Engineer: The target is ribosomal silencing factor RsfS: MRDFDVSSPERRPVLSADTSGRIDTDALLQLAVAAAFEVKPTSLVHLDLRGLCSFTDHFLIVSAPSARQVRAIAERIEEQLREVHIRLSHREGDLEARWILLDYSDVIIHIFDEEMRQYYDLEGLWADAPKRELVQGGSSVSLS

The starting design is a 72-residue minibinder: MSEKQKEKIEKLKEILKRGPVILYLLILVAEEEVEEGKPSERFEKIKKMLSDEDEEANRIAKELLEEIKRSQ

Co-folded model of the target and the binder:
Amino acid sequence: MRDFDVSSPERRPVLSADTSGRIDTDALLQLAVAAAFEVKPTSLVHLDLRGLCSFTDHFLIVSAPSARQVRAIAERIEEQLREVHIRLSHREGDLEARWILLDYSDVIIHIFDEEMRQYYDLEGLWADAPKRELVQGGSSVSLS
Amino acid sequence: MSEKQKEKIEKLKEILKRGPVILYLLILVAEEEVEEGKPSERFEKIKKMLSDEDEEANRIAKELLEEIKRSQ
């Protein structure tokens, strides 16, 4: 039986520009979005879950055209966030890569192929959350 | 949160070691609903997305849902 590390879902400090020991959620989101766009996702959606759930503040939902692209997007995000010392709390969806979940505590990032994104419909499950579709090539991504 | 509800959540976490990604979301939502005492609409919707092949997870999730509803 493999170990499942459920003891790590707490929010934890990350060494960022701020020495308070808190993760800067806006910076995390901006870096994750930029990383995802480097690998040409089909679409990218942000859900603001603040006030709606207790286990995270944001979902970032990314669609990709294939399992290989799902893996590539996840790897790029992990690489970029590791470079700035933002630690991953939990990861699901390894070898079959139709859905990879990256739990960064304040943000949970979902990378899907298109079929699985439509099947699980997380936007519908959290339909009461403010939602933004994000695009590359416009202004910097900004969270209000 | 009752000790029986906590025990069922821990059993789901054991199943997660070999289970699907949706089970991780189910566990997060279950912990929230148990800790907050909130209605289990989202838990119930996610539970319906478990594959029928995940028989142990489905059984535990059904029992947990029934217990959450009774505590409301």
């Amino acid at each position: 039986m493999r170990d499942f590390d459920v003891s790590s879902p707490e929010r934890r400090p990350v060494l960022s520009a701020d020495t308070s020991g808190r993760i800067d959620t806006d910076a995390l989101l901006q870096l994750a979005v930029a990383a995802a766009f480097e690998v040409k996702p089909t679409s990218l959606v942000h859900l603001d879950l603040r006030g709606l759930c207790s286990f995270t503040d944001h979902f970032l939902i990314v669609s990709a055209p294939s399992a290989r692209q799902v893996r590539a997007i996840a790897e790029r995000i992990e690489e970029q966030l590791r470079e700035v010392h933002i630690r991953l709390s939990h990861r699901e969806g390894d070898l079959e890569a139709r859905w990879i979940l990256l739990d960064y505590s304040d943000v949970i990032i979902h990378i899907f192929d298109e079929e699985m994104r439509q099947y699980y419909d997380l936007e519908g499950l959290w339909a009461d959350a403010p939602k933004r579709e994000l695009v590359q090539g416009g202004s910097s991504v900004s969270l209000s | 949160m009752s000790e029986k509800q906590k025990e069922k959540i821990e059993k789901l976490k054991e199943i997660l070691k070999r289970g699907p990604v949706i089970l991780y979301l189910l566990i997060l939502v279950a912990e929230e609903e148990v800790e907050e005492g909130k209605p289990s609409e989202r838990f119930e919707k996610i539970k319906k997305m478990l594959s029928d092949e995940d028989e142990e997870a489905n059984r535990i999730a059904k029992e947990l849902l029934e217990e959450i509803k009774r505590s409301q």

Where do they meet?

Analyst: The binder's second helix lies across the target's strand residues H90, E92, W99, L101 and D103 and reaches its C53 to F55 loop. The third helix meets target Y120, L125 and W126. All structures and binding outcomes here are predictions, with no measurements behind them.

Engineer: Is binding gained or reduced with E14M/R42K?

Analyst: Greatly reduced, by prediction. Binder R42, in helix 3, rests against target W126 and hydrogen-bonds to the L125 backbone; lysine keeps only the W126 contact. Position 14 makes no lasting contact, so the lost bond is the likelier cause, though the changes come together.

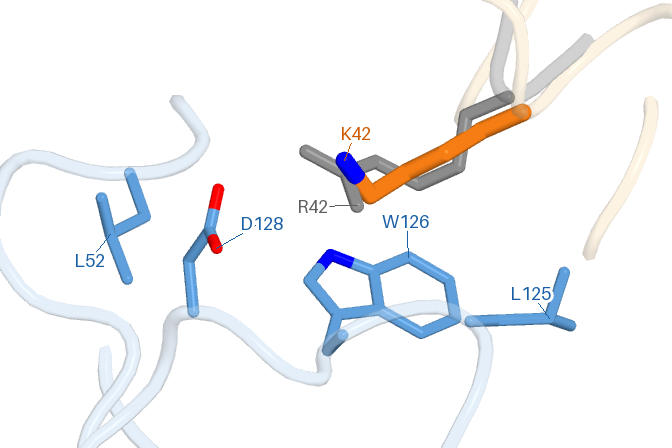
R42K near target L125, W126 and D128, with the old side chain gray, the new one orange and target residues blue. These views use one predicted model apiece and draw its polar contacts as dashes; the text follows the consensus of the predictions, so the two can differ.

Engineer: What does L28K do to the strength of the complex?

Analyst: It strengthens the modelled complex, and this candidate becomes the parent sequence. Both side chains lie against target F55 from helix 2, and binder E32 gains a hydrogen bond to target S54. Lysine may suit this spot because its carbon chain preserves packing while its charged tip tolerates water.

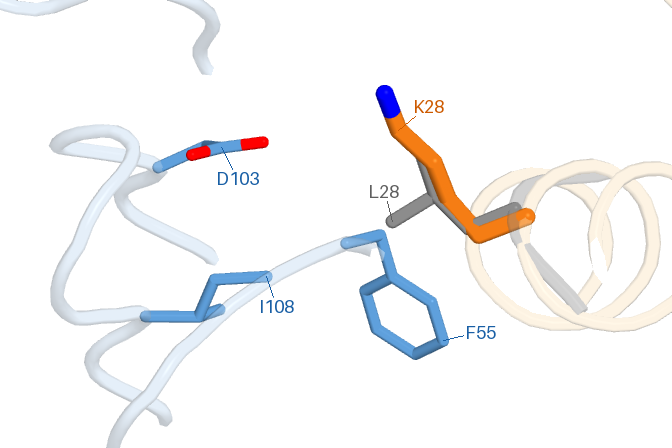
L28K with target F55, D103 and I108.

Engineer: Does L26V/M49L push affinity up or down?

Analyst: Up, as computed, so both changes join the parent sequence. Position 26 has no stable target contact either way. In helix 3, methionine 49 touches target Y120 and L125, and leucine only Y120. The contacts don't explain the gain, and neither change can take sole credit.

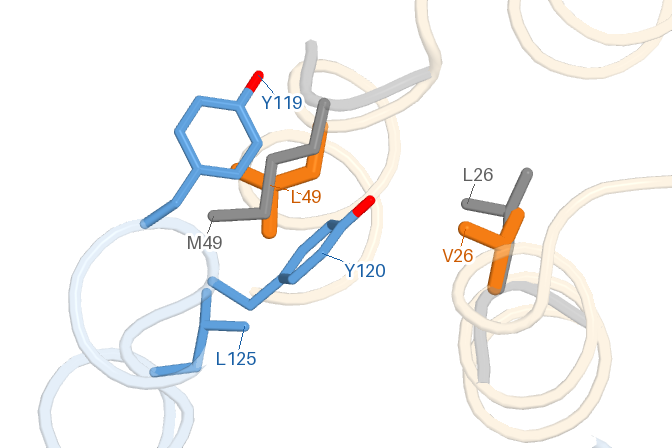
M49L and L26V, with target Y119, Y120 and L125.

Engineer: Does V21P/E53V improve on the parent sequence?

Analyst: No, predicted binding declines. Proline keeps valine's contacts with target E92, G93, W99 and L101, while the new valine at loop position 53 only grazes target Y120. Proline may constrain the start of helix 2 unfavorably, but this pair cannot establish that.

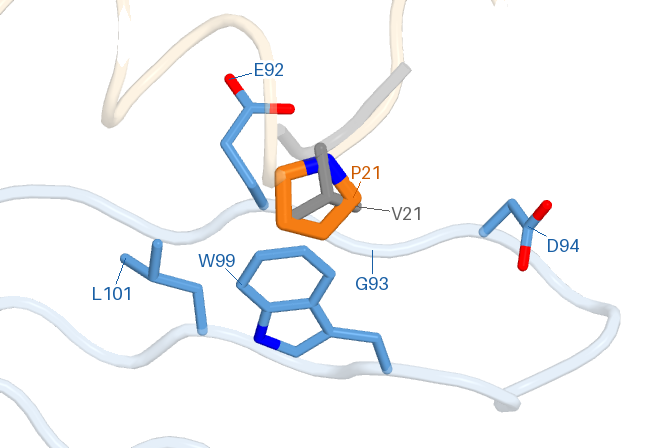
V21P beside target E92, G93, W99 and L101.

Engineer: Is binding gained or reduced with P20H/I22L?

Analyst: Reduced, in the model. Histidine in the binder's loop adds a backbone hydrogen bond to target E92, and leucine retains isoleucine's contacts with target W99 and Y120. Binder L49 and E53 pick up target Y119 and Y120 respectively, but binder L16 leaves E92. These exchanges offer no clear cause.

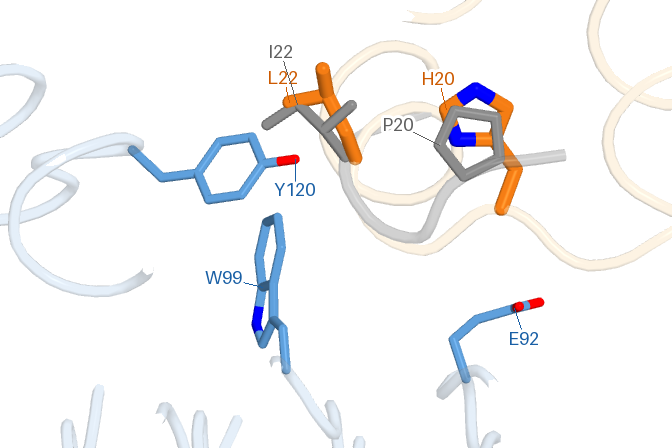
I22L and P20H with target E92, W99 and Y120.

Engineer: What does V21P/I22L do to the complex?

Analyst: It is predicted to weaken it sharply. Both positions keep their target partners, including the W99 they share. The cost may lie in side-chain shape or backbone geometry where helix 2 begins.

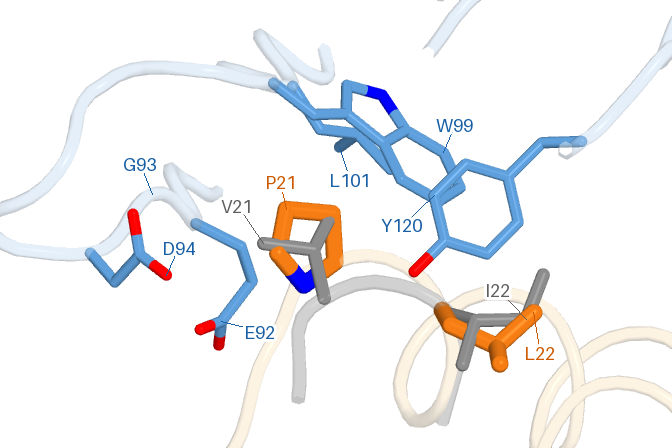
V21P and I22L against target E92, W99, L101 and Y120.

Engineer: Does V21P alone move affinity up or down?

Analyst: Down, by prediction. Proline touches the same target residues as valine, while binder L16 loses target E92 and binder L49 gains target Y119. So proline carries a cost itself, and the steeper fall with I22L suggests leucine adds another in that setting.

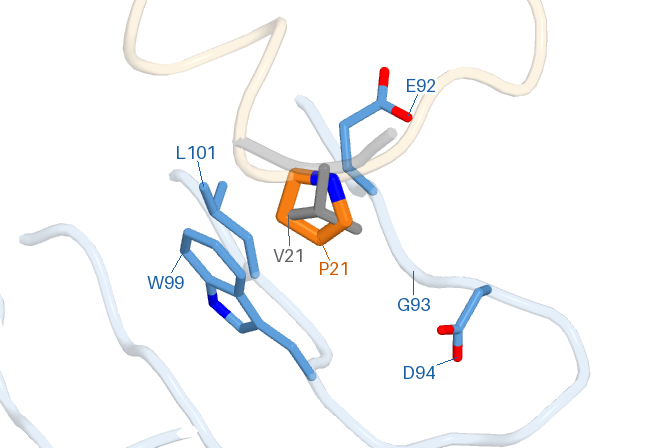
V21P with target E92, G93, D94, W99 and L101.

Engineer: Does the Y24W candidate bind better than the parent sequence?

Analyst: No, computed binding falls a long way. Tyrosine in helix 2 sits against target H90, E92, L101 and D103, hydrogen-bonding to D103. Tryptophan bonds to H90 instead and reaches I108, while binder L25 trades target L101 and H110 for F55 and W126. The larger ring probably sacrifices a useful bond and disturbs its neighbor's seating.

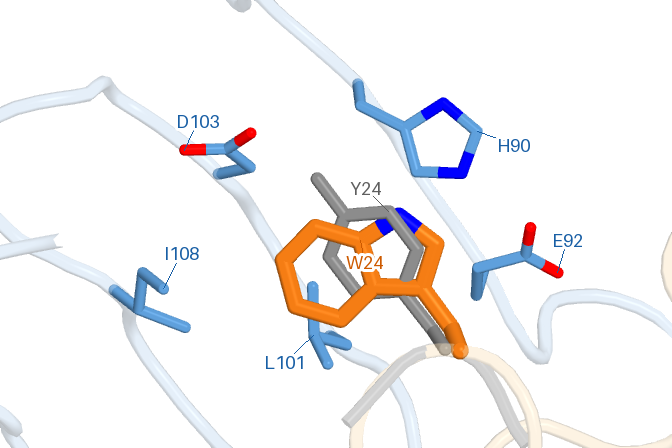
Y24W among target H90, E92, L101, D103 and I108.

Engineer: Is binding gained or reduced with L16E/K28I?

Analyst: Predicted binding is reduced. Binder L16, in helix 1, leans on target E92, so glutamate puts two negative charges together. Isoleucine 28 still meets target F55, though nearby packing rearranges. Repulsion is a plausible cause, but losing the helpful lysine may also count.

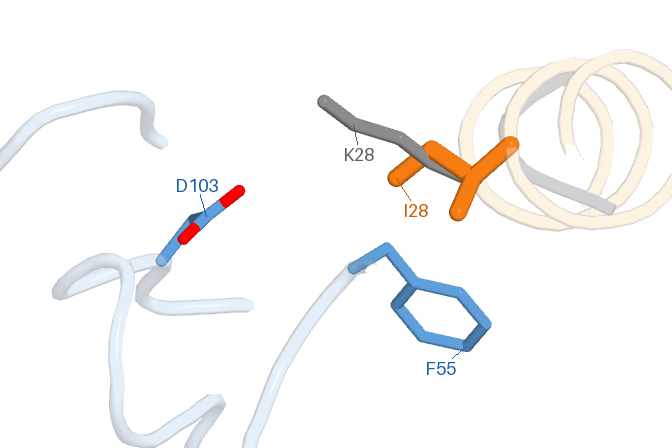
K28I beside target F55 and D103.

Engineer: How does E36Q/R42F affect the strength of the complex?

Analyst: It weakens the modelled complex greatly. Position 36 only brushes target S54 either way. In the parent sequence, R42 bonds to the target's L125 backbone and forms a salt bridge with D128. Phenylalanine loses both, lying against target C53, F55 and W126 as the binder shifts. New polar contacts from binder K28 and K45 apparently don't compensate.

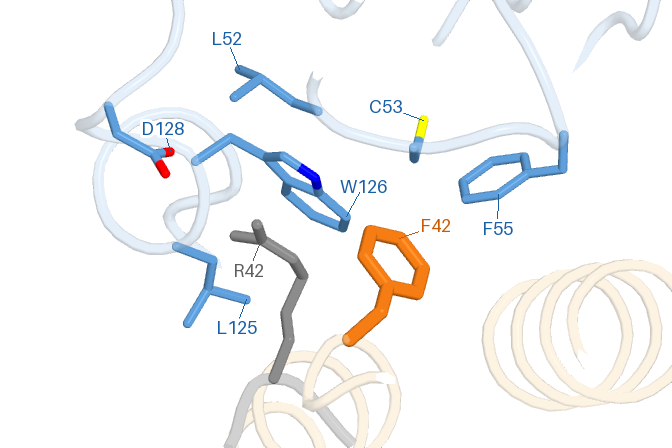
R42F with target C53, F55, L125, W126 and D128.

Engineer: Does L25F/R42W send affinity up or down?

Analyst: Far down, as predicted. Binder L25, in helix 2, nestles among target W99, L101, H110 and L122; phenylalanine loses L122 and adds F55 and F59. Tryptophan forfeits arginine's polar bonds, and binder E32 loses its bond to the target's S54 backbone. Either bulky replacement could be responsible.

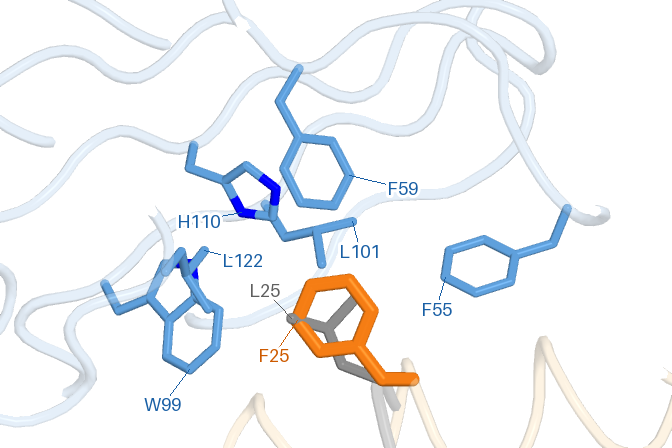
L25F among target F55, F59, W99, L101, H110 and L122.

Engineer: Does K13L improve binding over the parent sequence?

Analyst: No, expected binding is on a par, and lysine stays. Neither side chain at this helix 1 position holds a contact with the target, which probably explains the indifference.

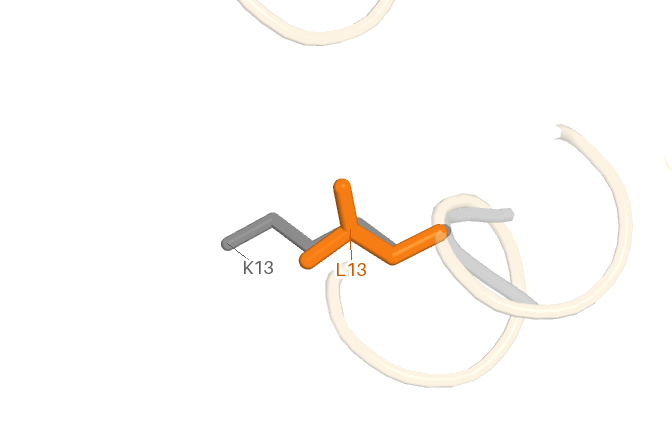
K13L, with no target residue close enough to draw.

Engineer: Is binding gained or reduced with V21Y/L25R?

Analyst: Heavily reduced, by prediction. The original side chains both touch target W99 and L101, but this candidate cannot be placed reliably, so its contacts are unknown. Crowding at 21 or burying a charge at 25 could explain it.

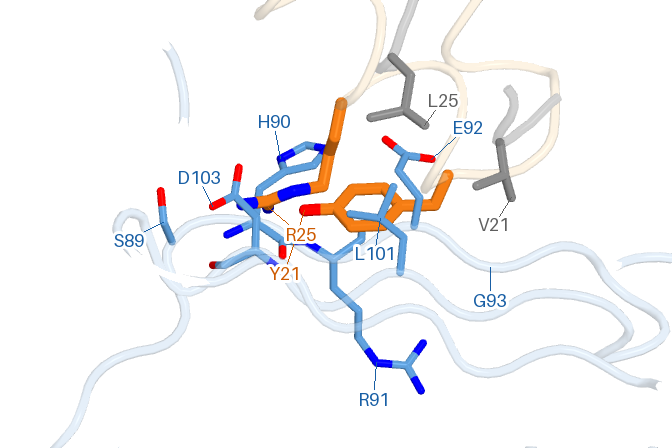
V21Y and L25R laid onto the parent sequence's pose, near target H90, E92, L101 and D103.

Engineer: What does L49Q do to the strength of the complex?

Analyst: Nothing notable in the model, so leucine remains. Glutamine also rests on target Y120, and binder E53 gains a contact there. That ring seems to accept a polar neighbor.

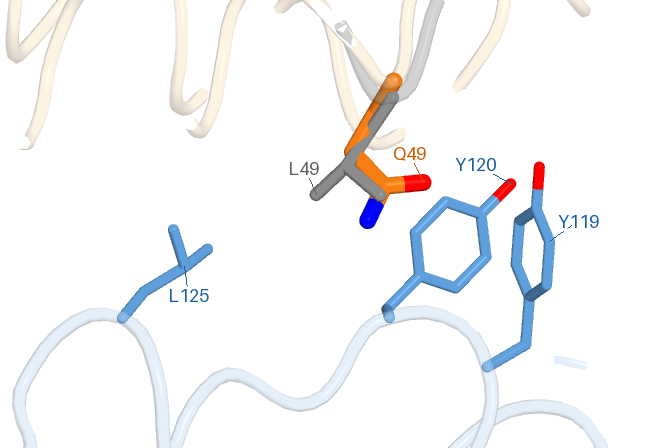
L49Q beside target Y119, Y120 and L125.

Engineer: Does L25P push affinity up or down?

Analyst: Predicted affinity drops steeply, and no dependable binding arrangement emerges. Proline removes the leucine that reaches target W99, L101, H110 and L122, and probably disrupts helix 2, since it lacks the backbone hydrogen needed for helical bonding.

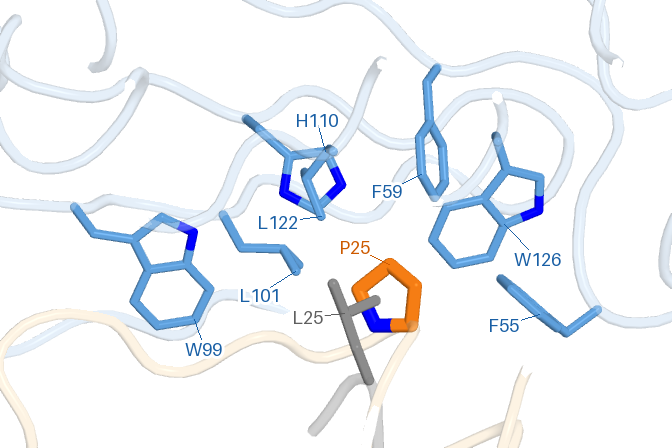
L25P with target F55, W99, L101, H110 and L122.

Engineer: Does E32L/E36D bind better than the parent sequence?

Analyst: No, computed binding declines. Binder E32, in helix 2, touches target C53 and hydrogen-bonds to both the backbone and side chain of S54. Leucine keeps only C53, while aspartate 36 gives up a faint touch on S54. The lost bonds are the likelier cause, though neither change is isolated.

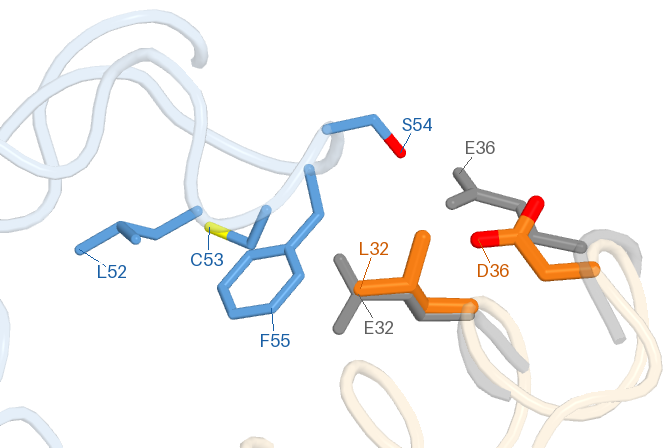
E32L and E36D near target C53, S54 and F55.

Engineer: Is binding gained or reduced with L49N?

Analyst: Neither; the prediction is about unchanged, and the parent sequence stands. Asparagine maintains the contact with target Y120, and binder D52 gains a hydrogen bond to target Y119. As with glutamine, a hydrophobic side chain seems optional here.

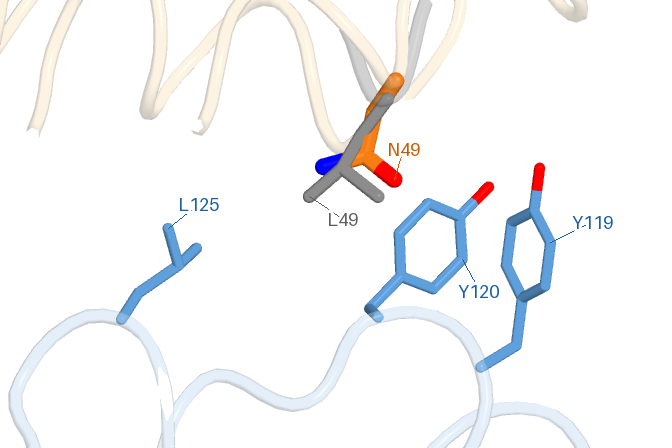
L49N with target Y119, Y120 and L125.

Engineer: What does L25E do to the complex?

Analyst: It is expected to weaken it severely, leaving no trustworthy placement. Leucine occupies a largely nonpolar patch around target W99, L101 and L122, where glutamate would probably pay heavily for shedding water.

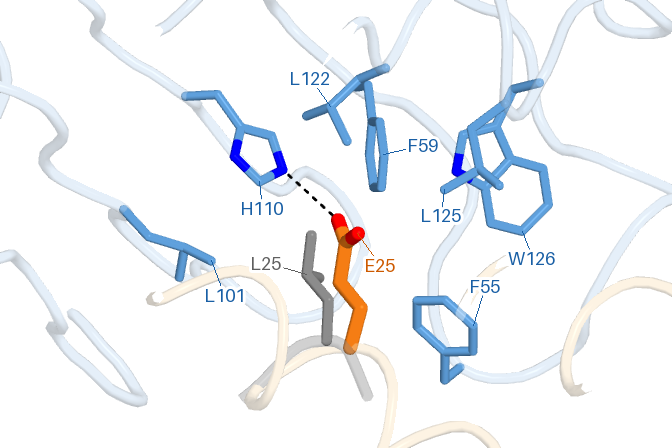
L25E among target F55, F59, L101, H110 and L122.

Engineer: Which design comes out best overall?

Analyst: The one carrying L26V/L28K/M49L, predicted to bind far better than the start, with a confidently modelled interface: MSEKQKEKIEKLKEILKRGPVILYLVIKVAEEEVEEGKPSERFEKIKKLLSDEDEEANRIAKELLEEIKRSQ

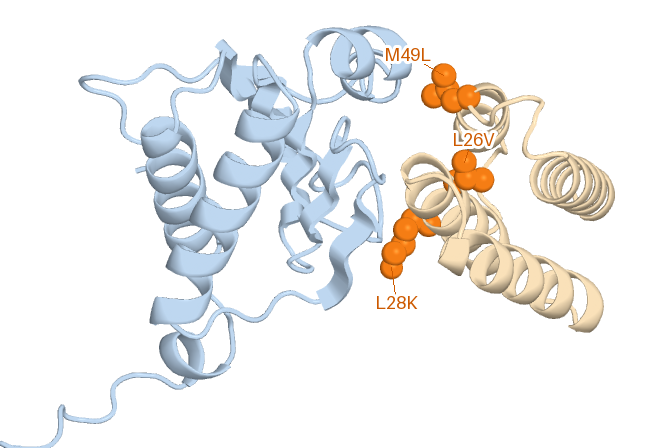
The final complex, with the target pale blue, the binder pale orange and the L26V, L28K and M49L side chains as orange spheres.

Engineer: What does this target want from a binder?

Analyst: The predictions favor aliphatic side chains along binder helix 2: V21, I22 and L25 around target W99, and V29 against target F55 and W126. Around these they favor specific polar partners: Y24 for target D103, E32 for target S54, and R42 for the target's L125 backbone and D128. The evidence for E32 and R42 comes from paired changes, and that for V29 from contacts alone.

They also prefer lysine to leucine at binder position 28, beside target F55, while position 49 accepts leucine, glutamine or asparagine against target Y120. They argue against proline at 21 or 25, charge at 25 and tryptophan at 24, and, less certainly, against an aromatic ring at 25, an acid at 16 or any loss of the arginine at 42.